User: An arginine stands out among the acidic and hydrophobic side chains at a helical site on a bacterial PIN domain-containing protein. How does a minibinder fit there?

The target sequence is: MSAIRAVLDTNIVVASQRSESPTSPNREVIKRWEAGEFVLLYSDDVLLEYIEKLIETGVGDAIVRQLISSVLGAGERVMIAFFHLRRYPSDADDIAFVLCALNGEATHLVTYDGGFSEVARDCAFTICAPLVFLTALRAHGRD

The starting binder is: RRRFRDRDGFYSPENQALYRELYEEARRDFEENADRMDFKSLAKIYKILKKVDLRVIDPELIRRVQKLMEEVKKKILGQFREQ

Structure prediction before any mutation:
Amino acid sequence: MSAIRAVLDTNIVVASQRSESPTSPNREVIKRWEAGEFVLLYSDDVLLEYIEKLIETGVGDAIVRQLISSVLGAGERVMIAFFHLRRYPSDADDIAFVLCALNGEATHLVTYDGGFSEVARDCAFTICAPLVFLTALRAHGRD
Amino acid sequence: RRRFRDRDGFYSPENQALYRELYEEARRDFEENADRMDFKSLAKIYKILKKVDLRVIDPELIRRVQKLMEEVKKKILGQFREQ
């Protein structure tokens, strides 16, 4: 059974650290990653985007350090070997996530953002929201 | 900034001078202060460098900006590996 390999959009990561809801899909995605249910892919640019957004939204320094050190320690670093896309996301900051997914052979790019729709037709990975991703994790791990 | 890009589309002496000065200020700040900066201060430098529009400056300045951006990024990420 092939591993699920995912790139997480920044909003999922930031919301997982800011949500107090016990039922937050964003929190559940991170918890399942911590439990080893999928490989979290990151590039240096993706990781830097996480850092920038956590700072911007006011997440405390200790929480930022815990999260980023976890990703560095337990995530899979992707080296970006090629930089050309057939179709580009409408937001230039989103290019790093698509490149990470392509170079890292992701199975999923997890996002709420419809701005990836221009990319979706041409990609081998699934672009989906966290609730859909959680369904995929449950199906994969059960069997 | 949009004015320079939208009017000329590409290189102009005004864009080159503007972005060279942004680069030089970021470079000096980084080179003089980086060892005393926390990741938040370094991220501010990185954000300034991201504002440099690589489409409207010459290749030598592009190379310098990209090199500095890589150095700043490594410094930021290094703070999470050491502590």
């Amino acid at each position: 059974m092939s591993a699920i390999r995912a790139v997480l959009d920044t909003n999922i990561v930031v919301a997982s650290q800011r949500s107090e809801s016990p039922t937050s899909p964003n929190r559940e995605v991170i918890k399942r990653w911590e439990a080893g249910e999928f490989v979290l892919l990151y590039s240096d640019d993706v990781l830097l985007e996480y850092i920038e957004k956590l700072i911007e939204t006011g997440v405390g320094d200790a929480i930022v350090r815990q999260l980023i050190s976890s990703v560095l320690g337990a995530g899979e670093r992707v080296m970006i070997a090629f930089f050309h896309l057939r179709r580009y996301p409408s937001d230039a900051d989103d290019i790093a996530f698509v490149l990470c997914a392509l170079n890292g052979e992701a199975t999923h790019l997890v996002t709420y953002d419809g701005g990836f729709s221009e990319v979706a037709r041409d990609c081998a990975f699934t672009i989906c929201a966290p609730l859909v991703f959680l369904t995929a994790l449950r199906a994969h791990g059960r069997d | 900034r949009r004015r320079f890009r939208d009017r000329d589309g590409f290189y102009s002496p005004e864009n080159q001078a503007l972005y060279r000065e942004l680069y030089e200020e970021a470079r000096r700040d980084f080179e003089e202060n980086a060892d005393r900066m926390d990741f938040k201060s370094l991220a501010k430098i990185y954000k300034i460098l991201k504002k440099v529009d690589l489409r409207v400056i010459d290749p030598e300045l592009i190379r310098r900006v990209q090199k500095l951006m890589e150095e700043v990024k490594k410094k930021i990420l290094g703070q999470f590996r050491e502590q």

Reply: That arginine is the target's Arg65. The 83-residue binder approaches with its second and third helices, placing Phe39 and Phe80 against it and the nearby Ile51 and Val64. Every structure and outcome here is computed by prediction, with no binding measured. Each variant carries substitutions in the binder and is compared with the reference, the best design so far.

User: In helix 3, Phe80 lies against the target's Ile51, Val64, Arg65 and Ile68, while Arg81 touches its Leu72. What does F80L/R81M do?

Reply: The pair is predicted to be very harmful. Leu80 keeps the backbone hydrogen bond to the target's Ser69 but no longer reaches Val64, and the binder's Phe39 loses Ile51. Met81 still touches Leu72, so the likelier cause is that leucine underfills the space the ring occupies.

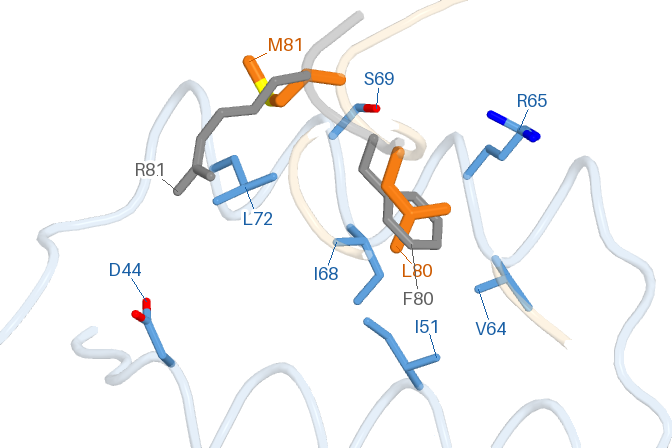
F80L/R81M near the target's Ile51, Val64, Arg65, Ile68 and Leu72, with old side chains gray, new ones orange and target residues blue. In every panel, a dashed line is a polar contact in that particular model; a bond that most other predictions lack is treated as absent in the text.

User: Phe39, in helix 2, covers the target's Ile51, Ile55, Asp61, Val64 and Arg65. Lys73, in helix 3, rests on its Asp44 and Leu48 and forms a salt bridge with Asp45. How about F39V/K73A?

Reply: The predicted effect is negative. Val39 holds only Ile55, Ala73 just grazes Leu48, and the binder shifts. Shortening both side chains probably removes too much contact, though their shares cannot be separated.

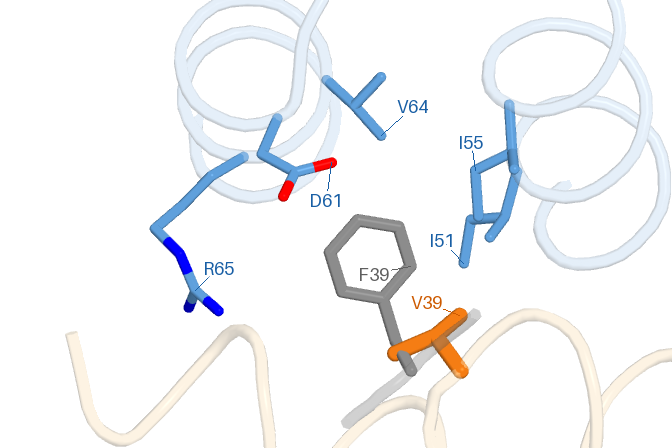
F39V beside the target's Ile51, Ile55, Asp61, Val64 and Arg65.

User: What of K40A/Q83D? Lys40 touches the target's Ile55 and pairs with its Asp61, while the binder's terminal Gln83 has no stable contact.

Reply: This variant is predicted to be harmful. Ala40 retains Ile55 without the salt bridge, and Asp83 finds no partner. Both substitutions make the binder more negative, which may suit this acidic site poorly.

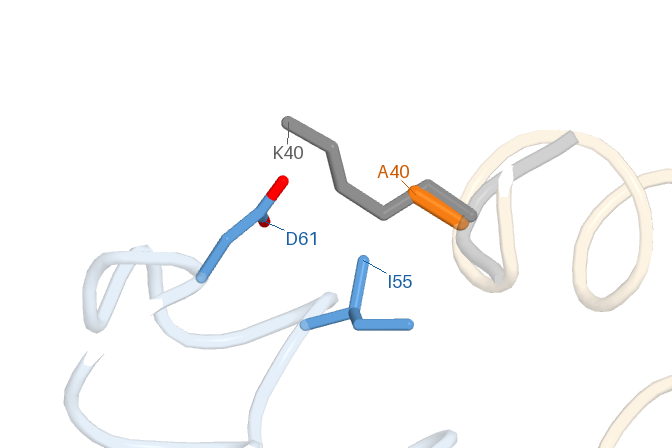
K40A with the target's Ile55 and Asp61.

User: Leu77, in helix 3, meets the target's Asp44 and Leu47. Suppose L77V comes with Q83M at the free terminus.

Reply: Together they have a negative predicted effect. Met83 gains contact with the target's Arg65, but Val77 loses Asp44 and the binder's Phe39 slips off Ile51. Valine is shorter than leucine and less comfortable in a helix, and either could matter.

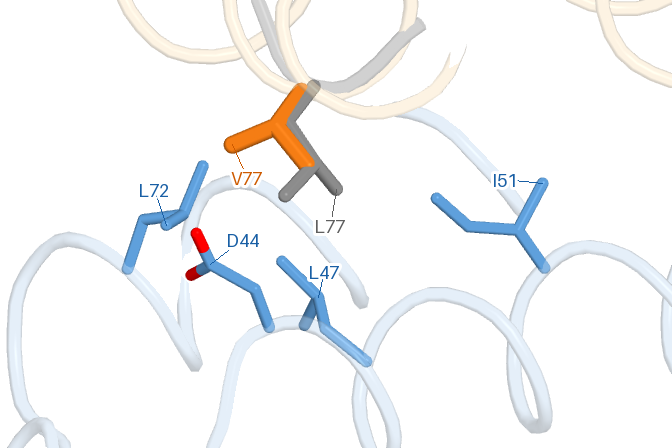
L77V among the target's Asp44, Leu47, Ile51 and Leu72.

User: Ala43, in helix 2, only brushes the target's Glu52 and Ile55. Arg81 touches its Leu72 and sits near the like-charged target Arg77. What happens with A43M/R81E?

Reply: The combination is predicted to be helpful and becomes the reference. Met43 stretches across the target's Leu48, Ile51, Glu52 and Ile55, plausibly filling a hydrophobic gap that alanine leaves open. The binder's Lys47 also gains a salt bridge with Glu56. Glu81 hardly reaches Leu72 but removes the close pairing of positive charges, so both substitutions may contribute.

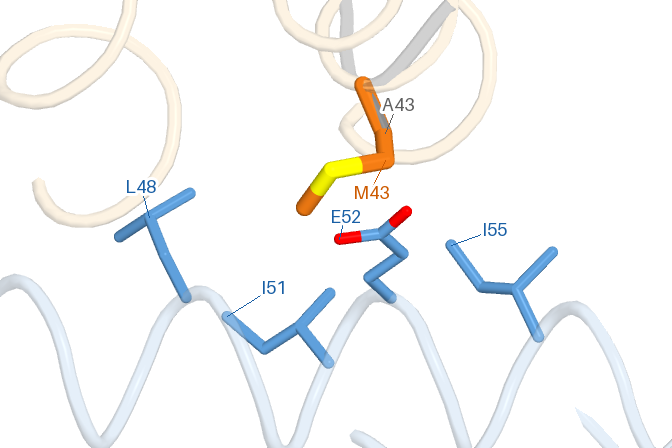
A43M facing the target's Leu48, Ile51, Glu52 and Ile55.

User: And N15A/K73Q? Asn15, in helix 1, has no lasting target contact, while Lys73 still meets the target's Asp44, Asp45 and Leu48.

Reply: Here the predicted effect is strongly negative. Gln73 keeps Leu48, but loses Asp44 and offers Asp45 a neutral hydrogen bond in place of the salt bridge. That trade probably costs something, although Ala15, which touches no target residue, could affect the binder's own fold.

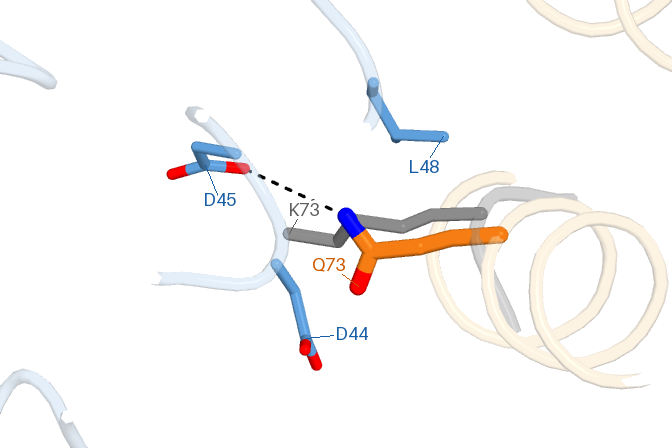
K73Q next to the target's Asp44, Asp45 and Leu48.

User: Met43 and Phe80 both lean on the target's Ile51 and the hydrophobic residues around it. What comes of M43E/F80H?

Reply: It is predicted to be very harmful. The binder's placement is too uncertain for any new contacts to be described. Putting a negative charge near the target's Glu52 and a polar ring on a hydrophobic surface could each be responsible.

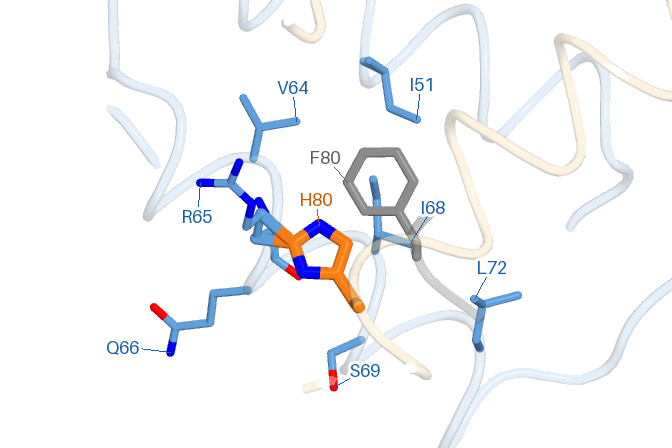
F80H near the target's Ile51, Val64, Arg65, Ile68 and Leu72.

User: F39V/F80H replaces both phenylalanines that share the target's Ile51, Val64 and Arg65. How does it fare?

Reply: The predicted effect is negative and large. Val39 touches only the target's Val64, while His80 lies toward Ile68, Ser69 and Leu72. Neither covers Ile51 or Arg65, which suggests that this patch needs large, mostly nonpolar rings.

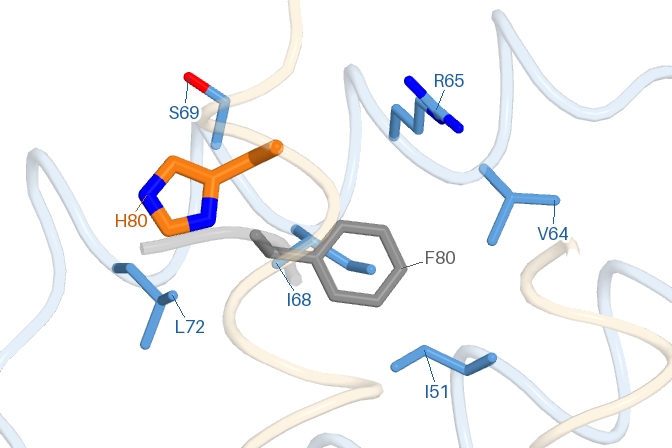
F80H with the target's Ile51, Val64, Arg65, Ile68, Ser69 and Leu72.

User: Lys50, in helix 2, forms salt bridges with the target's Glu52 and Asp93, as Lys73 does with its Asp45. What about K50H/K73F?

Reply: That pair is predicted to be harmless, with no real gain, so the reference stays. His50 hydrogen-bonds to the target's Asp45, and Phe73 lies on Asp44, Leu47 and Leu48. The binder shifts, drawing its Phe39 off Asp61 and Val64. The new packing and hydrogen bond may offset the lost salt bridges.

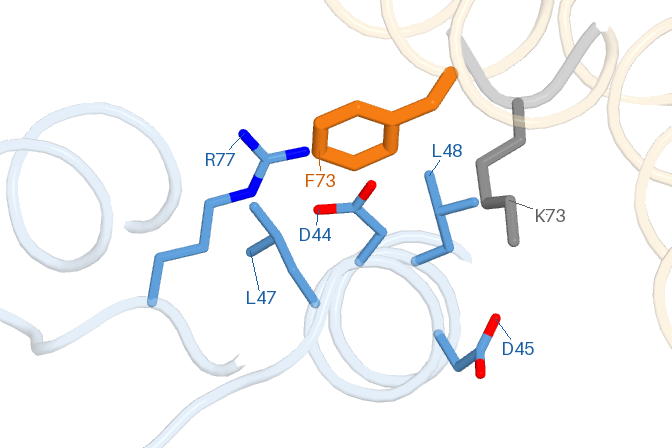
K73F beside the target's Asp44, Asp45, Leu47 and Leu48.

User: Consider D29E/F39Y. Asp29, in helix 1, holds no target residue, while the Phe39 ring spans the target's hydrophobic patch as far as Asp61.

Reply: The predicted effect is positive, and this variant is the new reference. Tyr39 preserves the ring's packing and adds a hydrogen bond to the target's Asp61. That acid loses its salt bridge with the binder's Lys40, but is also no longer close to the binder's like-charged Asp38. Since Glu29 makes no contact, tyrosine is the likelier source of the gain.

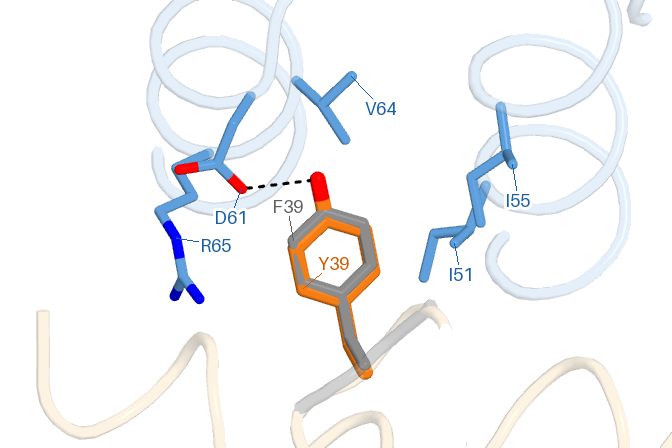
F39Y against the target's Ile51, Ile55, Asp61, Val64 and Arg65.

User: Phe4 and Asp8 sit in the binder's opening loop, with no persistent target contact. Does F4L/D8K matter?

Reply: It is predicted to be harmless and is not carried forward. Neither new residue engages the target, which probably explains why even a charge reversal makes little difference.

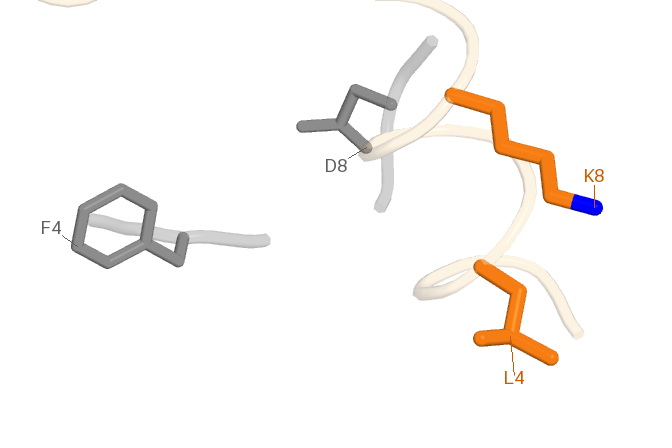
F4L/D8K, with the old binder laid onto the new pose and no target residue near enough to draw.

User: Y39F/M43A restores two starting residues. Tyr39 hydrogen-bonds to the target's Asp61, and Met43 covers its Leu48, Ile51, Glu52 and Ile55. What follows?

Reply: The reversal is predicted to be harmful. Phe39 packs as before without the hydrogen bond, and Ala43 leaves Leu48 and Ile51, even as the binder's Lys40 regains its salt bridge. Because Glu29 and Glu81 remain, this supports a contribution from Tyr39, Met43 or both.

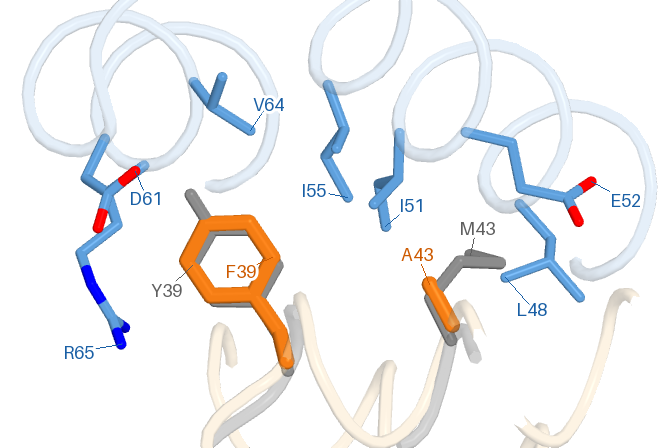
Y39F/M43A along the target's Leu48, Ile51, Glu52, Ile55 and Asp61.

User: Lys47, in helix 2, pairs with the target's Glu52 and Glu56, whereas Lys74, in helix 3, has no regular partner. How does K47V/K74R compare?

Reply: The predicted effect is neutral, leaving the reference in place. Val47 still touches Glu52, and Arg74 stays free. The lost salt bridges seem dispensable, perhaps because water competes well for charges at the edge of an interface.

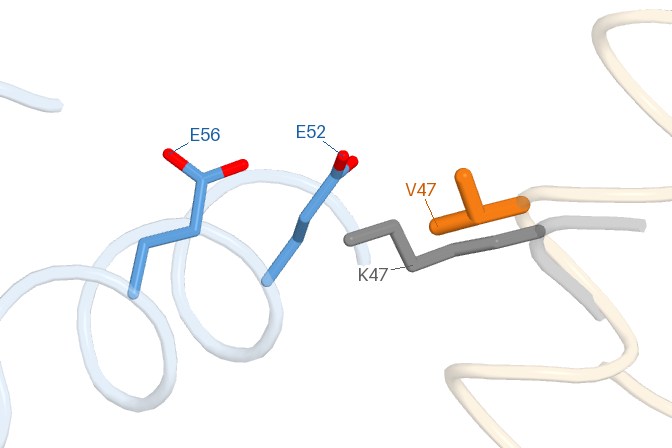
K47V with the target's Glu52 and Glu56.

User: Neither Tyr19 in helix 1 nor Leu54 in helix 2 keeps hold of the target. What is the result of Y19F/L54Q?

Reply: Both together are predicted to be harmless, and the reference is unchanged. Phe19 and Gln54 likewise form no stable contacts, so the interface presumably asks little of these positions.

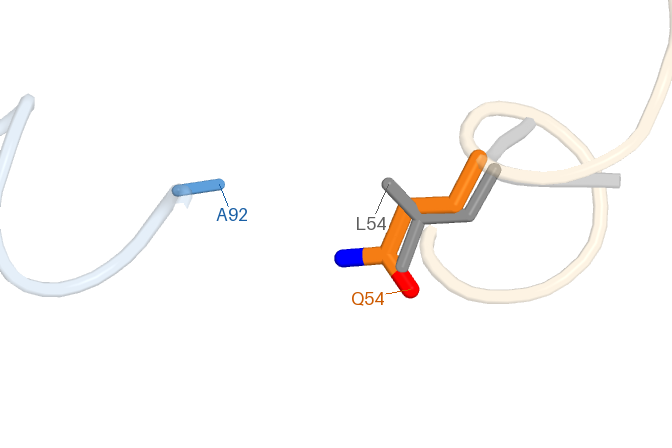
L54Q near the target's Ala92.

User: Lys40 now touches only the target's Ile55, and Leu77 nestles against its Asp44, Leu47 and Leu48. What does K40L/L77Y bring?

Reply: A large negative effect is predicted. Leu40 keeps Ile55, while Tyr77 hydrogen-bonds to Asp44 and reaches Leu72 but gives up Leu48. The binder's Met43 also loses Ile55. The bulky ring may disturb how the helices sit, though losing the charge at position 40 could contribute.

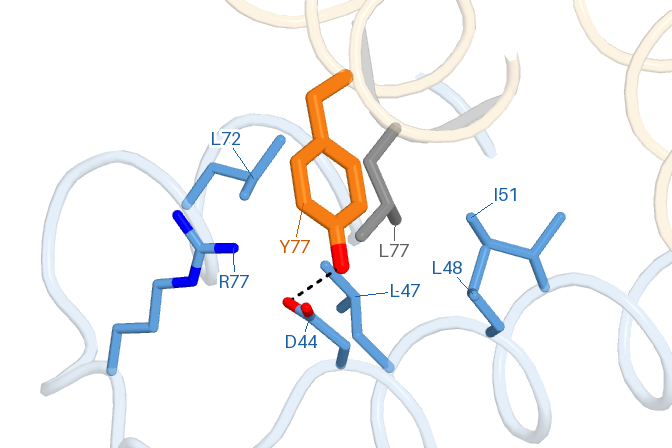
L77Y among the target's Asp44, Leu47, Leu48 and Leu72.

User: In helix 3, Ile76 rests on the target's Leu48 and Glu81 skims its Leu72. How does I76V/E81I turn out?

Reply: This variant is predicted to be harmless, without displacing the reference. Val76 maintains the Leu48 contact, and Ile81 settles on Leu72. Both positions appear tolerant, and position 81 seems not to require a negative charge.

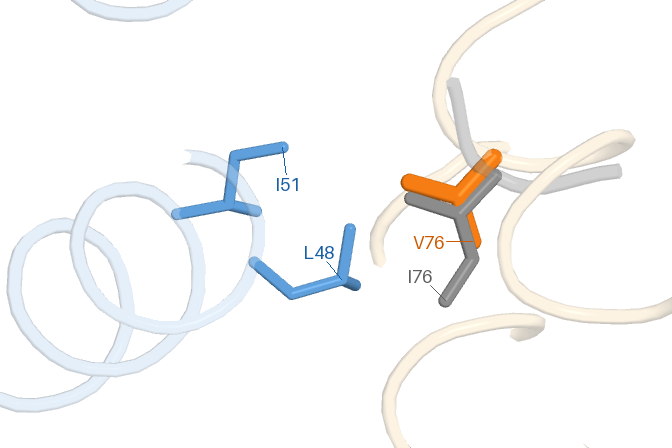
I76V beside the target's Leu48 and Ile51.

User: Lys40 and Met43 share the target's Ile55, with Met43 also reaching its Leu48, Ile51 and Glu52. What about K40H/M43H?

Reply: The two histidines are predicted to be very harmful. His40 gains a hydrogen bond to the target's Asp61, but His43 loses Leu48 and Ile51, and the binder's Lys47 lets go of Glu56. A rigid, polar ring probably cannot follow this hydrophobic surface as flexible methionine does.

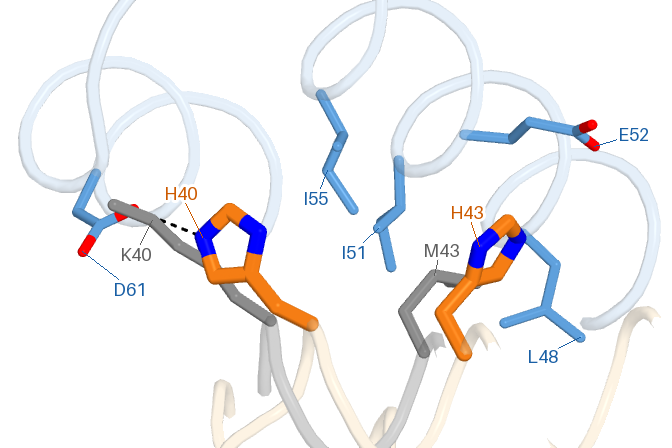
K40H/M43H near the target's Leu48, Ile51, Glu52, Ile55 and Asp61.

User: Which design is best overall, and what does this target want?

Reply: The best carries D29E/F39Y/A43M/R81E. It is predicted to improve on the start, and its modelled interface is confident.

Its sequence is: RRRFRDRDGFYSPENQALYRELYEEARREFEENADRMDYKSLMKIYKILKKVDLRVIDPELIRRVQKLMEEVKKKILGQFEEQ

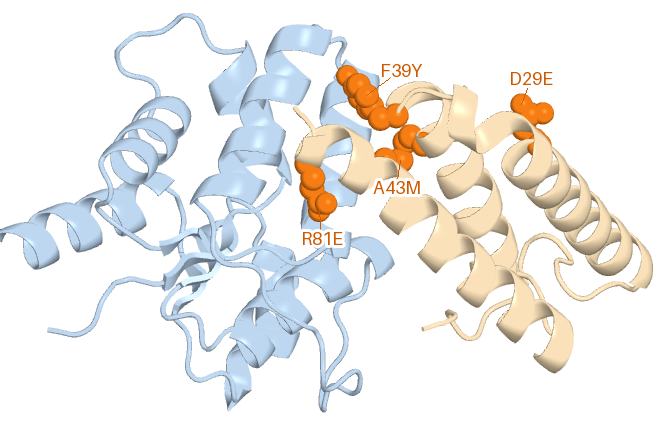
The whole final complex, with the target pale blue, the binder pale orange and side chains that differ from the start as orange spheres.

The predictions favor a hydrophobic core formed by binder positions 39, 43, 77 and 80, though paired substitutions make each role an inference. Tyrosine suits 39, covering the target's Ile51, Ile55, Val64 and Arg65 while hydrogen-bonding to Asp61. Methionine suits 43, reaching the target's Leu48 and Ile51. Leucine fits at 77 against the target's Leu47 and Leu48, and phenylalanine at 80 against its Ile51, Val64, Arg65 and Ile68.

Around that core, they favor keeping the binder's Lys40 and Lys73 near the target's acids, although phenylalanine at 73 is tolerated alongside His50. Binder positions 47, 76 and 81 allow more freedom. The changes to avoid, on these predictions, are shrinking the core side chains, putting histidine or glutamate at 43 or histidine at 80, crowding 77 with tyrosine, and placing alanine or glutamine at 73.